Q: What is the target?

A: It is a tail assembly chaperone from Haematobacter, or possibly one domain of it. All that is said here about binding comes from computed structures, with nothing measured.

Q: Here are the sequences.

Target: MDLRGIKRDTSIAQEGQWVKAVPNFEDAEFLVRGWASPKVLAYRSRLERLAPRKDRNADGSIKEAARMRIVAEVLAGVVLLDWRNIGDGGEPLEYSQELAAKIFADPDFVMFTDAVLWASNQVDAQSFMSEQDEGNS

Starting minibinder, 65 residues: SKKFEKEAKKFKKKLDKFEKKYPKSKKIKKLKFMLKDTINQGLDRMQMNSLKILMELFEKLEASQ

Where is the site?

A: It is mostly helical. One end includes the target's Glu64, Met68, Val71 and Asp114, and the site runs past Asn121 to Phe128 and Glu131, with Leu41 and Arg44 alongside. The binder meets it mainly through its second and third helices and the loop between them. Every swap is made in the binder, and each variant is compared with the parent sequence, the best design so far.

Q: What do L43Y and D44L do?

A: This variant outperforms the starting design in silico and becomes the parent sequence. In the binder's loop, Tyr43 keeps leucine's contact with the target's Met68 and Val71, gives up Arg67, reaches Leu117 and hydrogen-bonds to Asp114. At the start of helix 3, Leu44 rests against the target's Glu64, where aspartate had put like charges together. Either the added hydrogen bond or relief from repulsion could contribute.

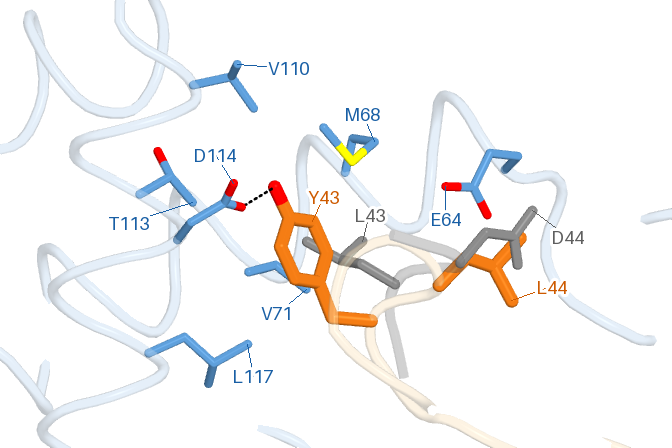
L43Y and D44L near the target's Glu64, Met68, Val71 and Asp114, with old side chains gray, new ones orange and target residues blue. Here and below, any dashes link polar atoms that lie close in one sampled model; the text goes by what most predictions agree on, which may be fewer bonds.

Q: And S25L, Q41N, M46N and N49L?

A: Predicted affinity decreases sharply. In helix 3, methionine at 46 lay against the target's Asp114, Leu117 and Trp118, a surface the shorter, polar asparagine hardly reaches, although Leu49 now meets Trp118. Loop residue 25 loses its hydrogen bond to the target's Asp133, and Tyr43 loses its bond to Asp114. These losses may add up.

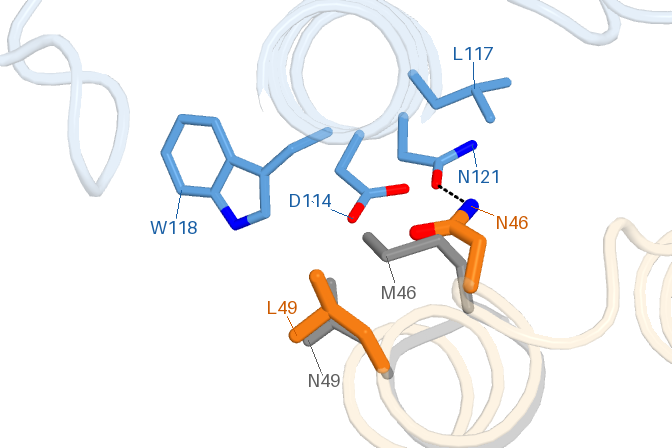
M46N and N49L beside the target's Asp114, Leu117, Trp118 and Asn121.

Q: What about F33L, D37L, L57I and L61F?

A: The modelled interface deteriorates greatly, and the binder sits differently. In helix 2, Phe33 touched the target's Leu41 and Asp37 formed a salt bridge with Arg44; the leucines instead lie around the target's Ala125. Residue 57 moves from there to Trp118. Removing both helix 2 anchors may have let the binder shift.

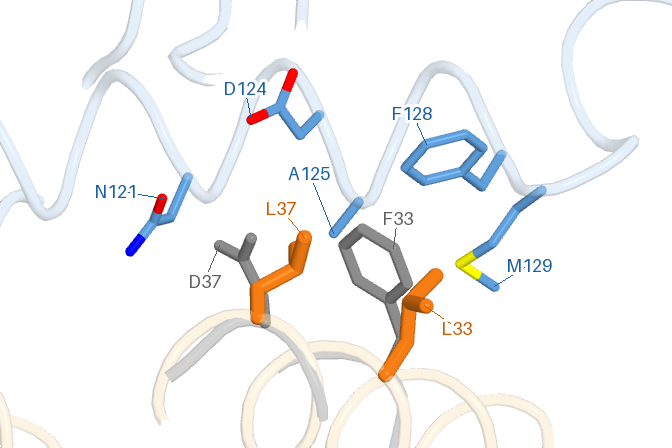
D37L and F33L near the target's Asn121, Ala125 and Phe128, with the old binder overlaid on the new pose.

Q: How do Q41S and S50F fare?

A: The predicted effect is neutral, so the parent sequence stays. Ser41, in helix 2, makes a backbone hydrogen bond to the target's Arg67, which glutamine only grazed. Phe50, in helix 3, trades serine's hydrogen bond to the target's Asn121 for packing against Asn121 and Leu117, perhaps an even exchange.

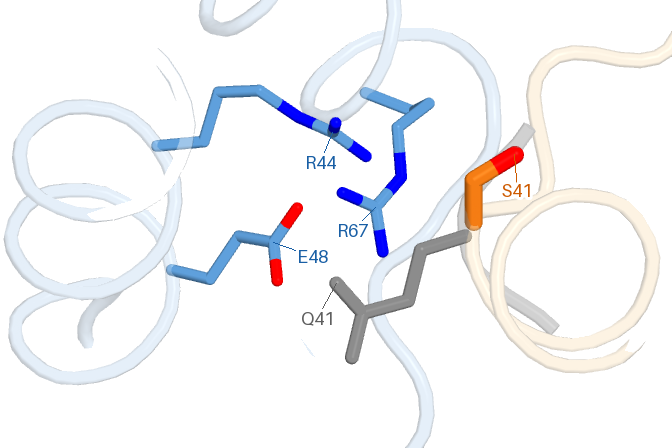
Q41S beside the target's Arg44, Glu48 and Arg67.

Q: What happens with K27E and Q41F?

A: The variant underperforms in silico. Lys27, in helix 2, hydrogen-bonded to the backbone of the target's Phe128 and Glu131. Glutamate still touches Phe128 but cannot donate those bonds, and it brings negative charge to an acidic stretch. That may outweigh Phe41's new contacts, which include the target's Trp35 and Arg44.

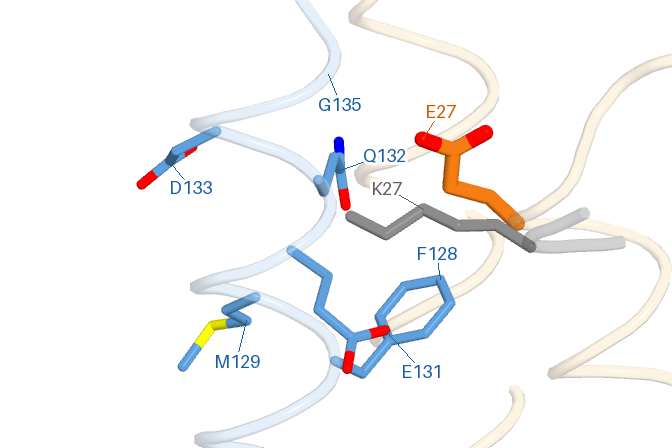
K27E near the target's Phe128, Glu131, Gln132 and Asp133.

Q: And S25D, K27N, M34R and L44I?

A: The predicted effect is strongly negative. Asn27 lacks lysine's bonds to the target backbone, Asp25 loses serine's bond to the target's Asp133, and Ile44 scarcely reaches Glu64. Arg34 gains a hydrogen bond to the backbone of the target's Asp124, apparently too little compensation.

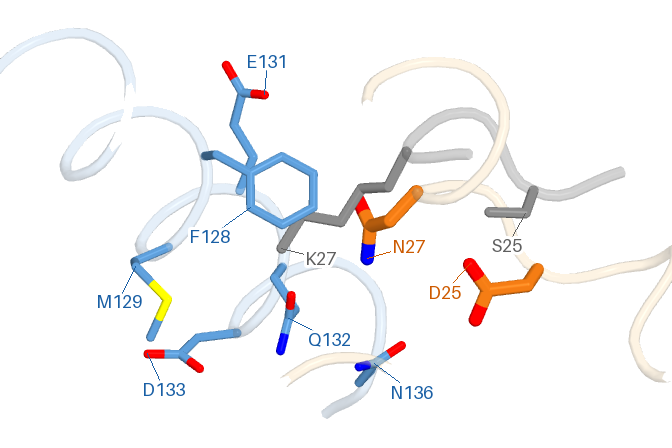
K27N and S25D near the target's Phe128, Asp133 and Asn136.

Q: What do K30I and L44R do?

A: Predicted affinity is essentially unchanged, and neither is kept. In helix 2, residue 30 exchanges a salt bridge with the target's Glu131 for packing on Phe128, while Arg44 of the binder gains a salt bridge with the target's Glu64. The changes may offset each other, or both may matter little.

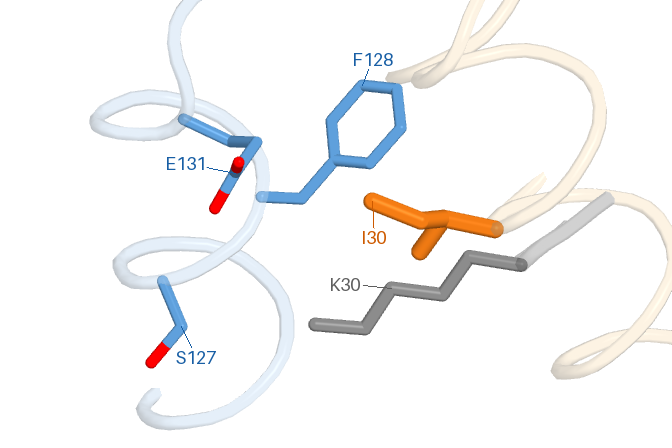
K30I beside the target's Ser127, Phe128 and Glu131.

Q: How about L31F and N40D?

A: The modelled interface deteriorates markedly. Both sit in helix 2. Phe31 meets the target's Phe128 as leucine did, and residue 40 had little contact to lose. Elsewhere, the binder's Tyr43 and Leu44 let go of Asp114 and Glu64. The larger ring might displace the binder, but the local contacts do not settle it.

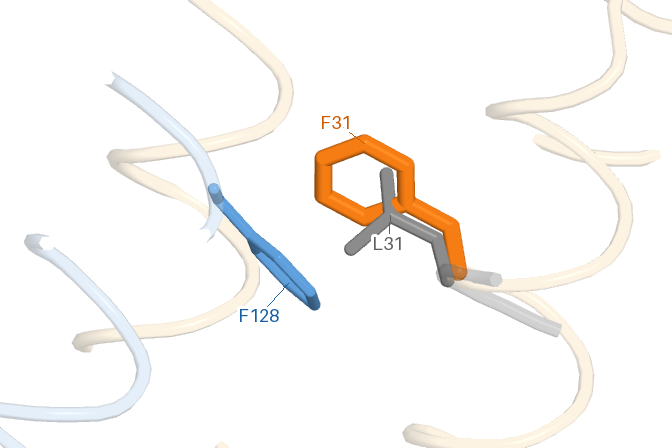
L31F against the target's Phe128.

Q: And L44M with L57E?

A: The pair underperforms badly in silico. In helix 3, Leu57 lay against the target's Ala125, Phe128 and Met129. Glutamate loses Ala125 and puts a charge against this nonpolar patch, a likely cost. Met44 also makes only faint contact with the target's Glu64.

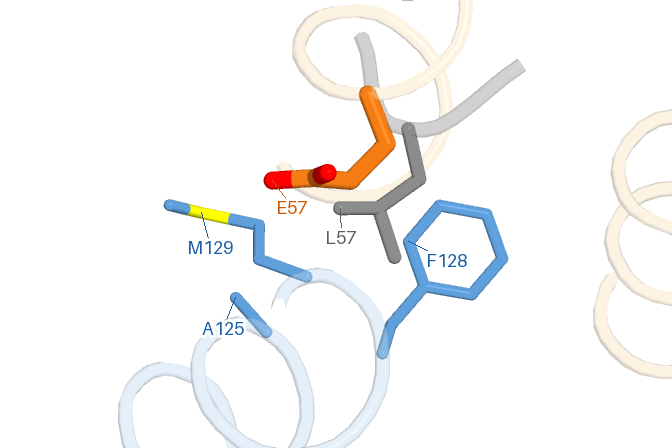
L57E against the target's Ala125, Phe128 and Met129.

Q: What comes of K27V, F33M, D37W and Q41K?

A: The predicted effect is heavily negative, and no reliable binding arrangement emerges, so new contacts cannot be described. The swaps remove the side chains that met the target's Phe128 backbone, Leu41 and Arg44, possibly too many anchors at once.

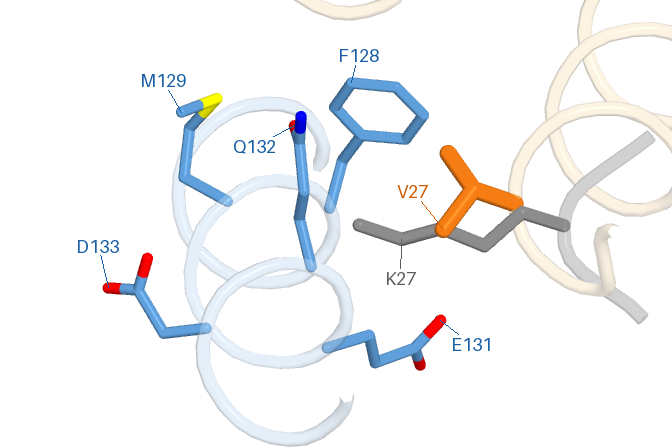
K27V with the target's Phe128, Glu131 and Asp133.

Q: What about S25D and D37G?

A: Predicted affinity decreases steeply. Gly37 makes a backbone hydrogen bond to the target's Arg44, but the salt bridge is gone, and glycine tends to destabilize helices. Asp25 loses serine's bond to the target's Asp133 and may be repelled by it. Either swap could be responsible.

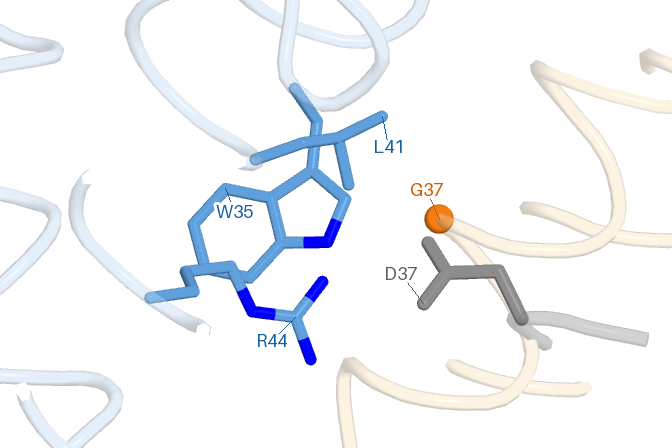
D37G near the target's Trp35, Leu41 and Arg44.

Q: And Q41S, L44V, M46Q and S50M?

A: The modelled interface holds about level, and the parent sequence remains. Val44 leaves the target's Glu64, Gln46 keeps only Leu117, Met50 packs against Asn121, and Ser41 again bonds to Arg67 through the backbone. The full contacts of Leu44 and Met46 therefore seem dispensable in this combination.

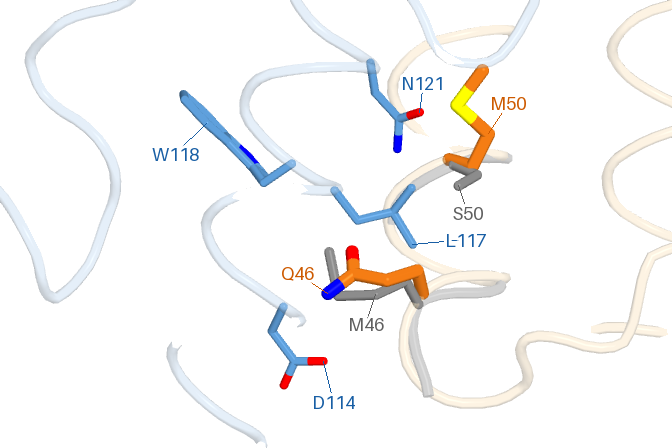
M46Q and S50M beside the target's Leu117, Trp118 and Asn121.

Q: What do Q41S, S50F, I53T and K60E do?

A: Predicted affinity increases, and all four swaps enter the parent sequence. In helix 3, Thr53 packs against and hydrogen-bonds to the target's Asn121, which isoleucine only brushed. Phe50 lies against the target's Trp35 and Asn121, Glu60 touches Met129 as lysine did, and Ser41 makes little contact. Since Q41S and S50F alone were neutral, the gain seems to need I53T, K60E or both. Threonine plausibly restores the hydrogen bond that Ser50 supplied.

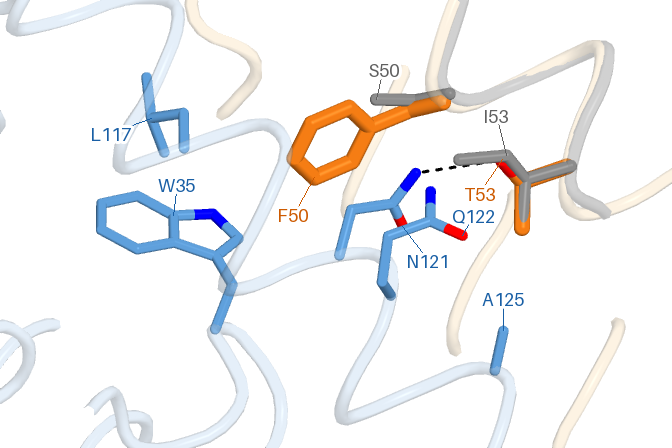
I53T and S50F near the target's Trp35, Leu117 and Asn121.

Q: How do K27I and S41E fare?

A: The variant underperforms by a wide margin in silico. Ile27 touches the target's Phe128 but loses lysine's hydrogen bond to its backbone. Glu41 gains a salt bridge with the target's Arg44 but also sits near the like-charged Glu48. Both the lost bond and the repulsion could hurt.

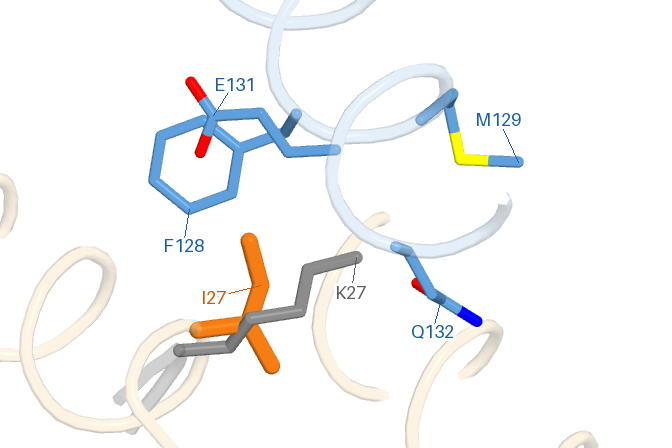
K27I near the target's Phe128, Glu131 and Gln132.

Q: And K27P with F50Y?

A: The modelled interface deteriorates severely. Tyr50 keeps phenylalanine's contacts with the target's Trp35 and Asn121. Pro27 touches the target's Phe128 without the hydrogen bond and may distort helix 2, making it the likelier cause, though the added hydroxyl at 50 cannot be excluded.

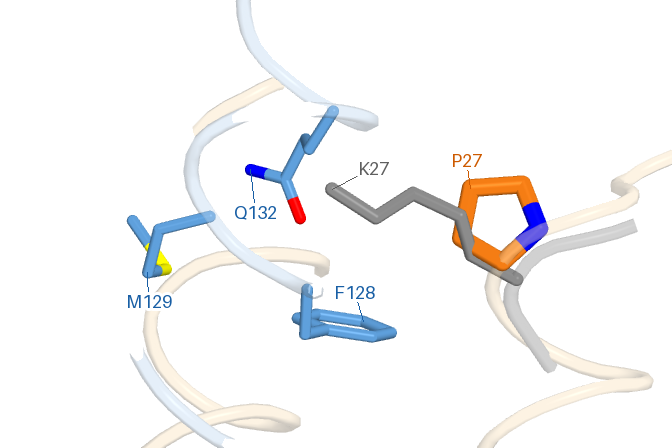
K27P beside the target's Phe128, Met129 and Gln132.

Q: What about F11L, F33E, L44K and T53F?

A: There is a large decrease in predicted affinity. Glu33 loses phenylalanine's contact with the target's Leu41. Phe53 spreads across the target's Asn121, Asp124 and Ala125 but cannot make threonine's hydrogen bond. Lys44 still touches the target's Glu64, and residue 11, in helix 1, stays off the interface. The losses at 33 and 53 are plausible causes.

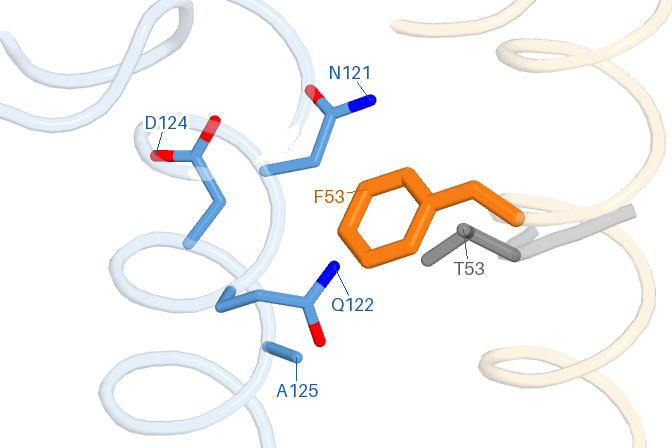
T53F near the target's Asn121, Asp124 and Ala125.

Q: What happens with G42A and Y43P?

A: The variant performs on a par with the parent sequence in silico and is not adopted. Pro43 keeps the target's Met68 and Val71 but loses Leu117 and the bond to Asp114, while Ala42 makes no lasting contact. New backbone hydrogen bonds from binder residues 40 and 44 to the target's Arg67 and Glu64 may compensate.

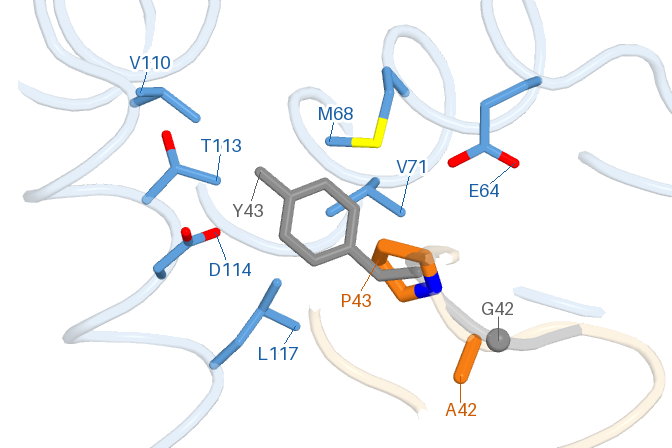
Y43P and G42A near the target's Glu64, Met68, Val71 and Asp114.

Q: And K30E, M34W, G42A and Y43P?

A: The predicted effect is strongly negative. Glu30 turns lysine's salt bridge with the target's Glu131 into a like-charge pairing. Bulky Trp34 contacts the target's Ala36, Asp124 and Phe128, whereas methionine only skimmed Asp124, and Pro43 retains just Val71. The loop swaps alone were neutral, which points to K30E, M34W or both.

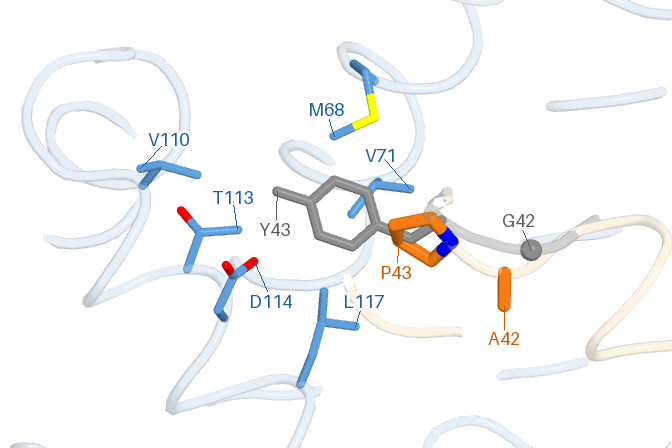
Y43P and G42A near the target's Met68, Val71 and Leu117.

Q: Which design is best overall?

A: The one carrying Q41S, L43Y, D44L, S50F, I53T and K60E. It far outperforms the start in silico, and its interface is predicted with confidence.

Its sequence: SKKFEKEAKKFKKKLDKFEKKYPKSKKIKKLKFMLKDTINSGYLRMQMNFLKTLMELFEELEASQ

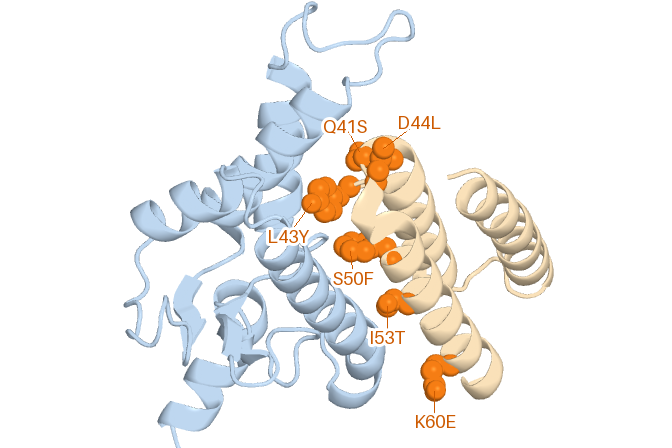
The final complex, with the target pale blue, the binder pale orange and side chains that differ from the start as orange spheres.

Q: What does this target want from a binder?

A: Swaps came in groups, so individual roles are inferred. Around the target's Phe128 and Met129, the predictions favor leucines at binder positions 31 and 57, plus Lys27 bonding to the target backbone; every variant replacing any of these underperformed. They also favor Phe33 against the target's Leu41 and Asp37 paired with its Arg44.

At the target's Asn121, they favor a small hydrogen-bonding residue, Thr53, beside Phe50, in a design that also carries Glu60. At the far end, they favor a residue at 43 that covers the target's Met68 and Val71, tyrosine or proline, with Met46 against Leu117 and Arg45 paired with Asp114, though Arg45 was never varied. Position 44 tolerates leucine, valine or arginine.

The predictions argue against acidic residues at 25, 27, 30, 41 and 44, near the target's own acidic groups, against charge at 33 and 57, and against added bulk at 31, 34 and 53.